The binder covered a patch of L-rhamnose mutarotase, from a Chloroflexota bacterium, that had two main parts. One was a loop carrying a phenylalanine followed by an arginine and a lysine. The other was a helical stretch with a proline and a pair of glutamates, entered through a short run of backbone available for hydrogen bonding. A further proline and a leucine lay at the edge of the patch.

The target sequence, possibly a single domain of the protein, was: MRHALCGPSLPGAAPPPPTHRGRAYPFRKQTPTLPVNAVKIGLHTQLKPGAEERYEEYHRAVWPEVLEGIRRVGITKYVIFRDGPDLFHYIECDDYDRAIAELARSPLNQSWEAEMAPMTTVAHDFSGKGSDRMSLIFDL

The starting design, a 77-residue minibinder, was: QEKQYTKKEVKKRARGYLKEYKKYKKEGDDEDAELWLEEAWLLFLGSKDTIGVTEDDLDFDTSEELVKFAEKFLKSD

The predicted pose of the binder on its target:
């Protein structure tokens, strides 16, 4: 059994943080926001050689709840560029560290990441350590 | 680039998420239960056109309202 991927019944786990958007009560659209300065995030991840076509196939048919989950954590733009096995993600959001922390606890995100894992040699880092983060060096 | 579920597939996934919700409710773990209920909510939001509702129809004040919506949906044709 992969210990992290079905973690909804992890006994003795630390209590979840109390503050995330995922409080079930109420289930509503988030509060209206003024235009915000988006944080711009670049990520570098990597596919196993030969996994490119399968990876692209998954992204032509992303699960609707995954897409909605990404929007609900505050991600407003997400594109992925591929050059050979290398993947470059560009993300705009209001608070990336918060968004990643919320996704890391999501059983749905864990399920989606489990589908991606066999295809990658360098995966998206949900730990908060930022091992996949690229430096932003110019922002016009 | 969104997967297009059928209504039958939405029901199947909703049952799975509600099963997890109920499991954690029985165990008294309300926080984990609500994480799973939220997954059902996200499923319905992402599938609203397929199941014939609007985004406004999916605004709920309480977990109980969402559960009632989900159970009614699962019983529908």

All structures and changes in binding described here came from a computational model, and none was observed in an experiment.

In the starting model, the binder's N-terminal tail ran along target residues R60 to L67, making backbone hydrogen bonds on the way. Binder Y5, R13 and Y17 converged on the target's E65. The binder's second helix lay across the patch, reaching target F27, E68, R72 and P107, and the loop after it met target F27, R28 and K29. Each mutant carried one new substitution and was compared with the current lead, the best design up to that point.

The first mutant changed E to M at position 38, in the binder's second helix, and was favored by the calculation. The glutamate had only grazed the target's F27, whereas the methionine packed against P26, F27 and the side chain of R72. A carboxylate is costly to strip of water and makes a poor partner for a phenyl ring. Methionine is nonpolar and flexible enough to settle among rings and the hydrocarbon part of an arginine, which probably explains the gain. This mutant became the current lead.

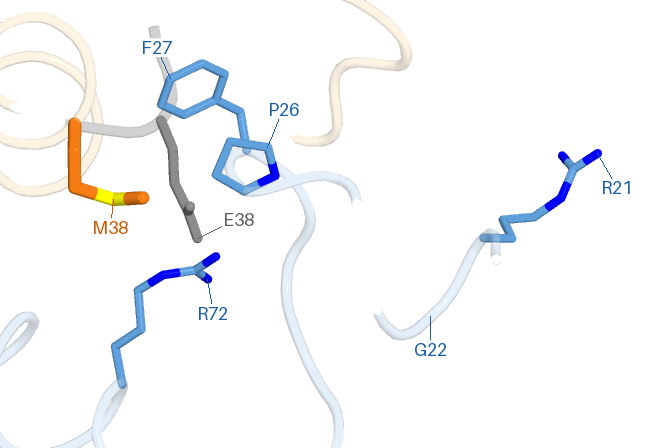
E to M at binder position 38, with the old side chain in gray, the new one in orange and target residues R21, G22, P26, F27 and R72 in blue. Throughout, dashed lines are the polar contacts of just the one model drawn; the text counts only contacts that most of the models share.

For Y to W at position 17, in the first helix, the predicted effect was negative. The tyrosine hydroxyl had donated a hydrogen bond to the target's E65. Tryptophan gave up that bond and leaned on target L5 and L108 instead. Its ring does have a hydrogen bond donor, but in a different place, and the new greasy contacts apparently did not make up for the lost polar one. Y17 was kept.

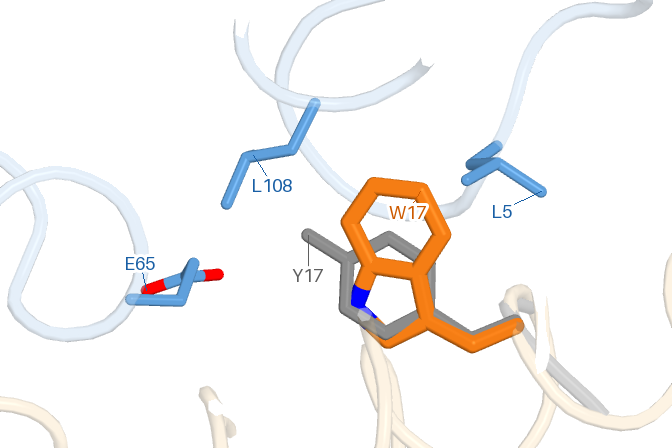
Y to W at position 17, with the old binder laid onto the new pose and target L5, E65 and L108 shown.

Replacing D with N at position 77, the binder's C-terminus, made no appreciable difference to the calculation. Neither residue had a lasting contact with the target, so the side-chain charge was removed at a spot with no partner to feel it. Elsewhere, binder L42 picked up a contact with target R72, without a clear benefit. The current lead stayed as it was.

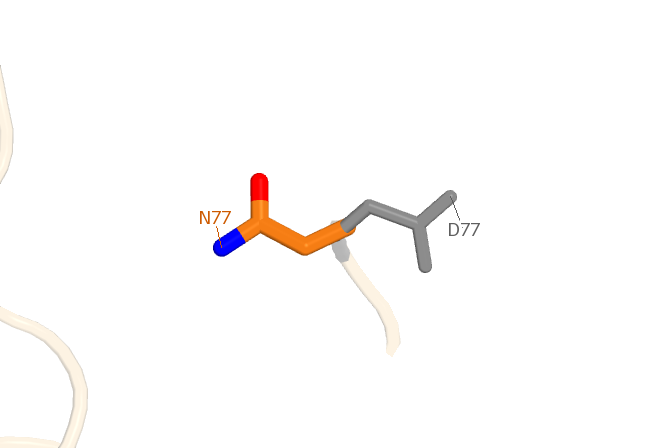
D to N at position 77, with the old binder laid onto the new pose and no target residue near enough to draw.

The calculation favored L to V at position 66, in the third helix. Both side chains rested against the target's F27, so the partner was unchanged, but binder L45 gained a contact with target K29. One reading is that the shorter valine kept a nonpolar surface against the ring while letting the neighboring parts of the binder sit a little closer. V66 joined M38 in the current lead.

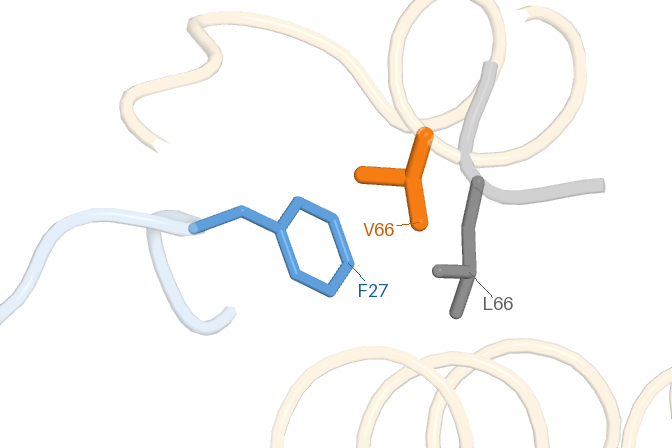
L to V at position 66, beside target F27.

A mutant with V to G at position 66 was disfavored by the calculation. With no side chain, the position lost its hold on target F27. The contact between binder L45 and target K29 went too, as did the packing of binder D59 on target R28. Glycine also tends to destabilize a helix. Taken together, the three residues tried here suggested that the site suited a compact nonpolar group that was still big enough to reach the ring. Valine stayed.

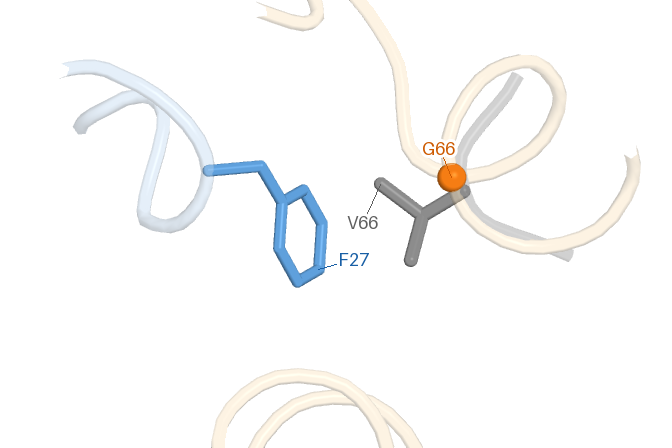
V to G at position 66, with target F27 drawn.

The predicted effect of D to E at position 32, in the second helix, was neutral. The aspartate had no consistent contact with the target, and the longer glutamate just brushed target P107. The substitution kept the negative charge and added only a glancing touch, and it was not carried forward.

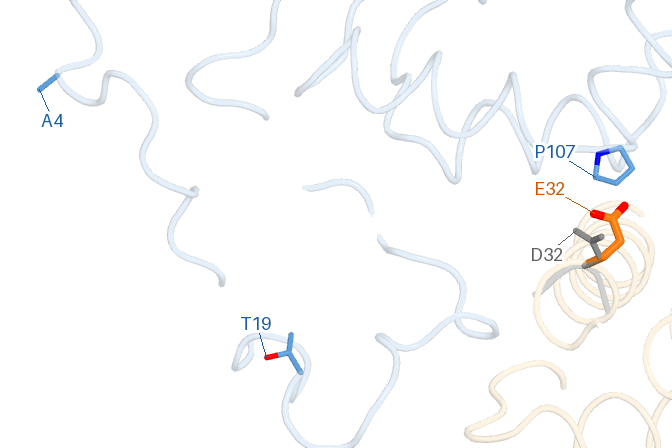
D to E at position 32, shown with target A4, T19 and P107.

One turn along that helix, W to Y at position 36 had a positive predicted effect. Tryptophan and tyrosine both packed on the target's P107, a familiar pairing because proline sits well against an aromatic face. The only other change was the loss of a hydrogen bond from binder E39 to target S106, so the contacts did not account for the gain. The smaller ring may simply have fitted this edge of the site more comfortably. The current lead took on Y36.

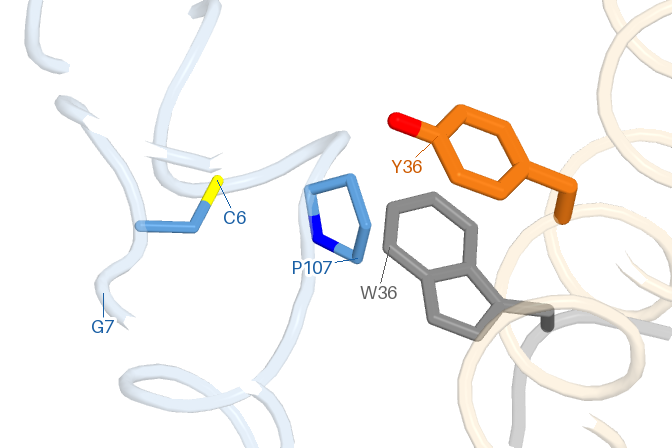
W to Y at position 36, near target C6, G7 and P107.

In the N-terminal tail, Y to S at position 5 was strongly disfavored by the calculation. The tyrosine had done two jobs, laying its ring against target P64 and E65 and hydrogen bonding to E65 with its hydroxyl. Serine has a hydroxyl too, but on a much shorter side chain, and it managed only a faint contact with P64. The losses spread along the tail: binder Q1 and K3 lost their backbone hydrogen bonds to target V62, and binder E2 came off P64. Y5 seemed to be pinning a flexible segment in place, and it was retained.

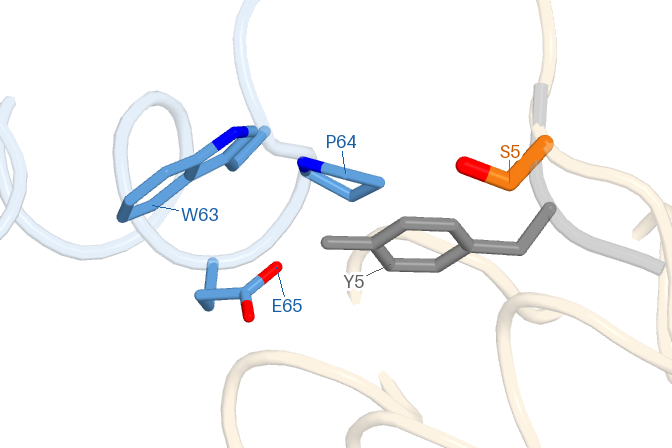
Y to S at position 5, with target W63, P64 and E65.

Changing L to I at position 45, in the second helix, left the prediction about where it was. Both isomers packed against the target's K29 and E68. They have the same volume and similar hydrophobicity, and these flexible target side chains could presumably accommodate either branching pattern. Leucine remained in the current lead.

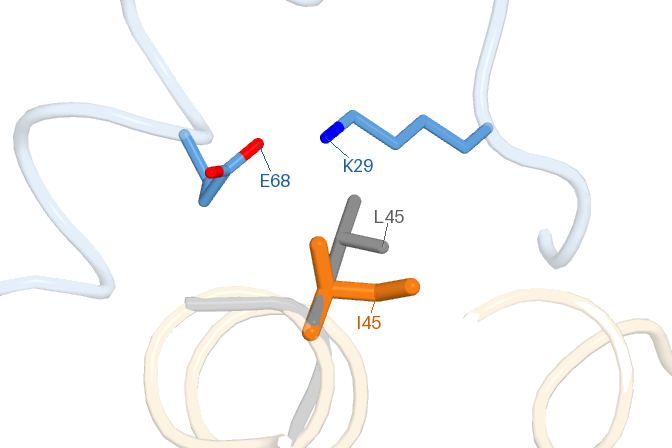
L to I at position 45, alongside target K29 and E68.

The substitution D to N at position 32 was favored by the calculation. Neither side chain held a steady contact with the target, so no direct interaction explained the result. Asparagine is close to aspartate in shape but uncharged, and the equally acidic glutamate had been neutral here. Removing a negative charge from this acid-rich stretch of the binder may therefore have helped, though that remains a guess. N32 was added to the current lead, alongside Y36, M38 and V66.

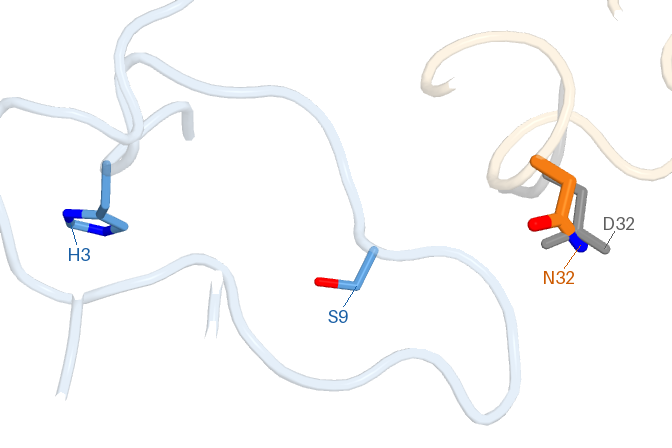
D to N at position 32, with target H3 and S9 drawn.

Next came Y to W at position 36, which restored the starting residue, and the predicted effect was negative. Once again both rings packed on target P107, and the contacts offered no way to tell them apart. The result did agree with the earlier comparison, showing that the computed preference for tyrosine held with N32 present. Y36 stayed.

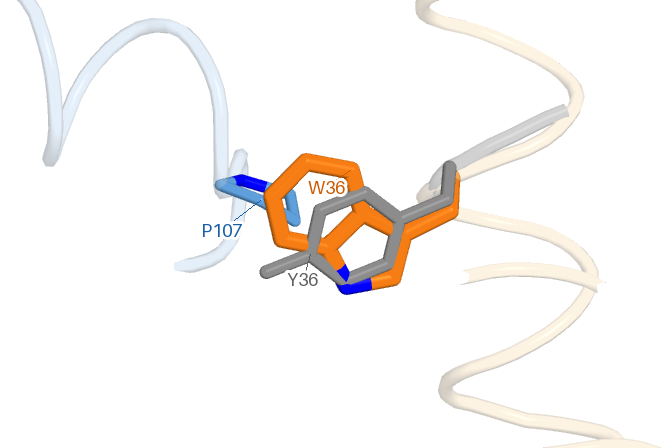
Y to W at position 36, next to target P107.

The calculation disfavored L to Y at position 58, in the loop after the second helix. Leucine and tyrosine each made only marginal contact with the target's F27, so the larger ring found no real new packing. Neighboring binder D59 gained a hydrogen bond to the backbone of target K29, yet the mutant still fared worse. The cause may have lain in how the residue fitted within the binder itself. The substitution was dropped.

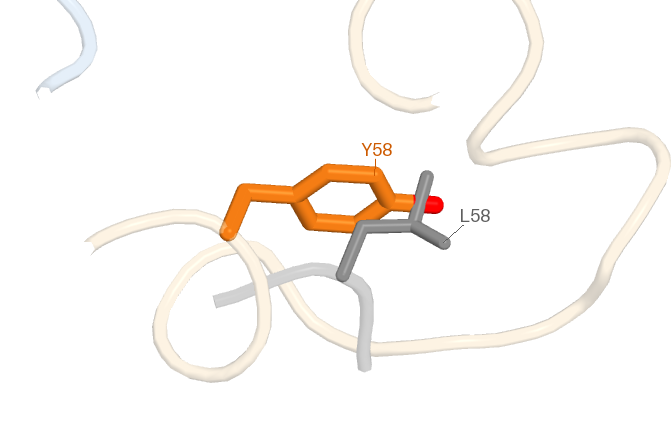
L to Y at position 58, where no target residue was close enough to be drawn.

With W to I at position 41, in the second helix, the predicted effect was negative. The broad tryptophan ring had covered both F27 and R28 of the target, while isoleucine reached only F27. The binder shifted on the target, binder L37 and M38 lost their contacts with F27, and binder E55 no longer packed on target K29. Tryptophan is well suited to lying against both an aromatic ring and an arginine, and its bulk probably set the position of the helix for its neighbors. W41 was kept.

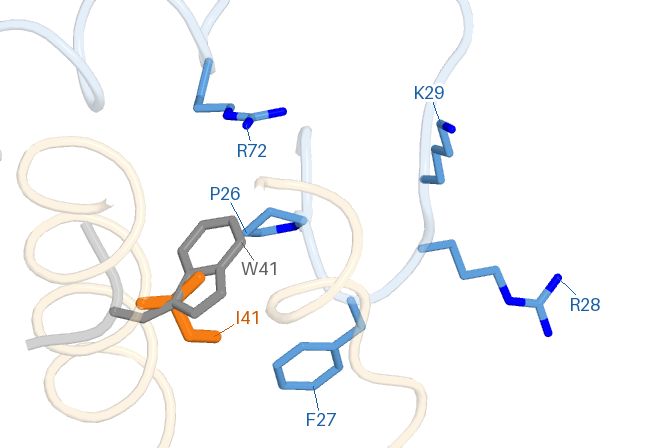
W to I at position 41, among target P26, F27, R28, K29 and R72.

D to E at position 56, in the loop that followed, was neither favored nor disfavored. The binder's adjacent E55 formed a salt bridge with target K29, but position 56 made no stable contact with either acid in place. An extra methylene brought no new partner, and the current lead was unchanged.

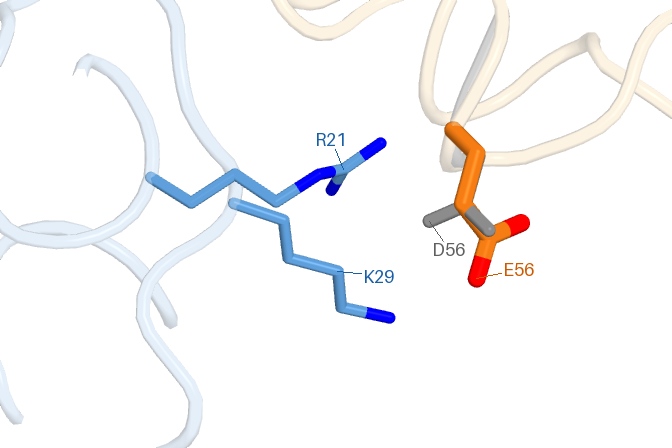
D to E at position 56, shown with target R21 and K29.

Back in the tail, E to L at position 2 had a large negative predicted effect. Glutamate and leucine both packed against target P64 and L67, so the contacts did not explain the drop. Leucine might look like the natural partner for those nonpolar residues. However, glutamate can pack with its methylenes while leaving its charged tip in water, which may have suited an exposed tail better. The current lead kept E2.

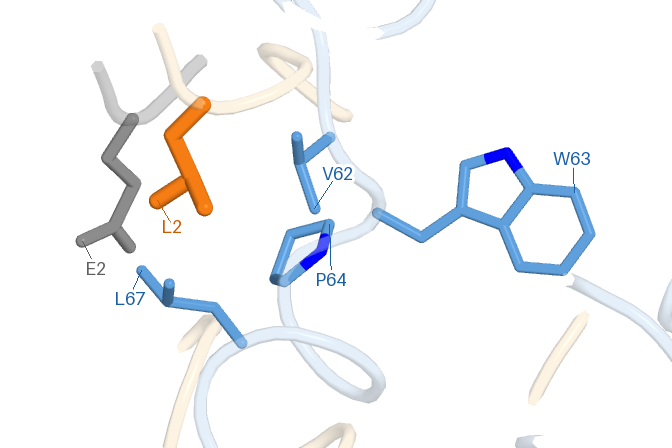
E to L at position 2, with target V62, W63, P64 and L67.

The mutant with L to F at position 45 was disfavored by the calculation. In the model of the current lead, leucine packed on target E68 alone. Phenylalanine touched both E68 and K29, but the packing between binder E55 and target K29 disappeared. Since isoleucine had reached both target residues without penalty, the likelier problem was the bulk of the rigid ring, which may have crowded K29 away from another partner. Leucine was retained.

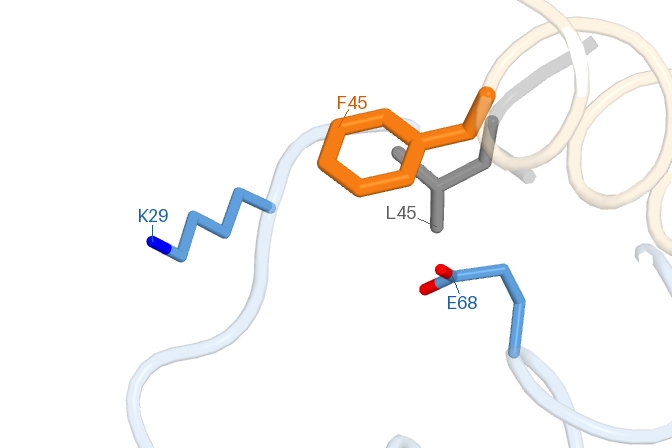
L to F at position 45, near target K29 and E68.

The calculation strongly disfavored Y to N at position 5. Asparagine still packed on target P64, but it lost both the packing and the hydrogen bond that tyrosine had made with target E65. The binder moved to a different pose, Q1 lost its backbone hydrogen bond to target V62, and E2 left target P64 and L67. As with serine, a small polar group apparently could not replace the reach and flat surface of tyrosine, and the tail loosened. Y5 stayed.

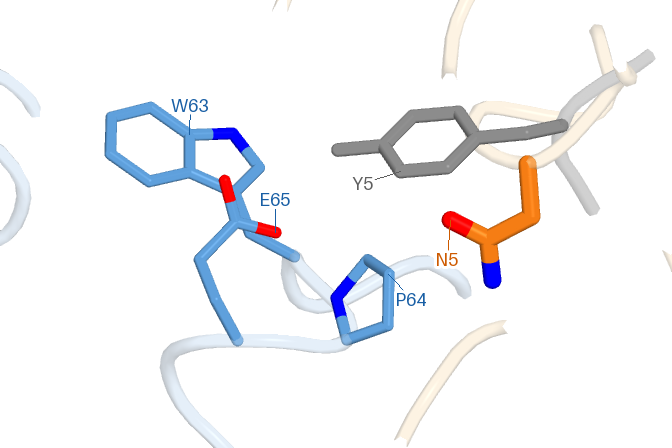
Y to N at position 5, beside target W63, P64 and E65.

For L to M at position 58, the predicted effect was negative. Methionine, like leucine, did no more than skim target F27, leaving the contacts uninformative. Both an aromatic and a flexible linear replacement had now been disfavored here, which would fit a role for leucine's branched shape in holding the binder's own loop. The substitution was not adopted.

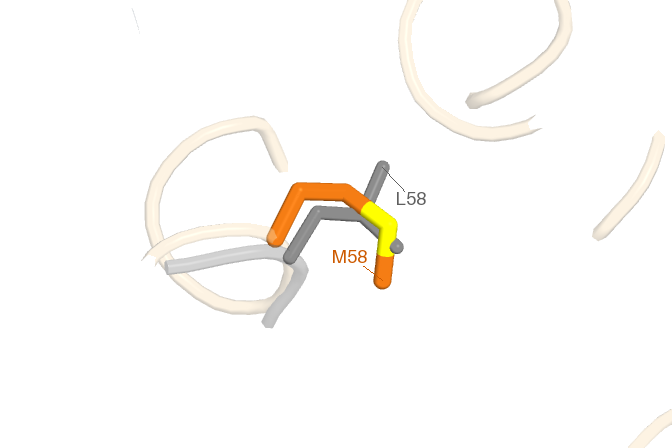
L to M at position 58, with no target residue within drawing range.

The best design overall combined four substitutions: E to M at position 38, L to V at position 66, W to Y at position 36 and D to N at position 32. The calculation favored it over the starting design by a wide margin, and its interface was predicted with confidence.

Its sequence was: QEKQYTKKEVKKRARGYLKEYKKYKKEGDDENAELYLMEAWLLFLGSKDTIGVTEDDLDFDTSEEVVKFAEKFLKSD

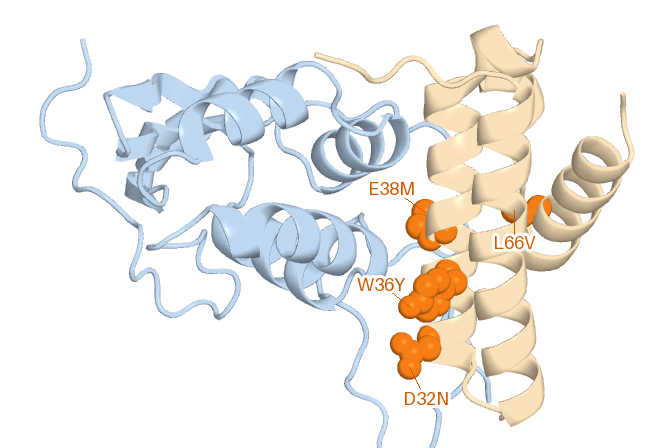
The whole final complex, with the target in pale blue, the binder in pale orange and the side chains that differ from the start as orange spheres.

On this target, the predictions favored a close nonpolar fit around F27. The binder supplied it with a broad tryptophan at position 41, a flexible methionine at 38 and a compact valine at 66, supported by L37 and F60. Beside that cluster, binder E55, D59 and D61 formed salt bridges with the target's K29 and R28, although those pairings were not tested directly. The other anchor was target E65, held by binder Y5, R13 and Y17. Tyrosine was preferred at both 5 and 17, where its hydroxyl reached the carboxylate, and Y5 also appeared to keep the tail's backbone paired with target V62.

Around those anchors, the calculation preferred tyrosine to tryptophan at binder position 36, against target P107, and accepted leucine or isoleucine at 45. It also favored glutamate at 2, asparagine at 32 and leucine at 58, for reasons the contacts did not reveal. The predictions argued against shrinking Y5 or W41, removing the side chain at 66, making position 2 greasy, or putting larger rings at 17, 36, 45 or 58.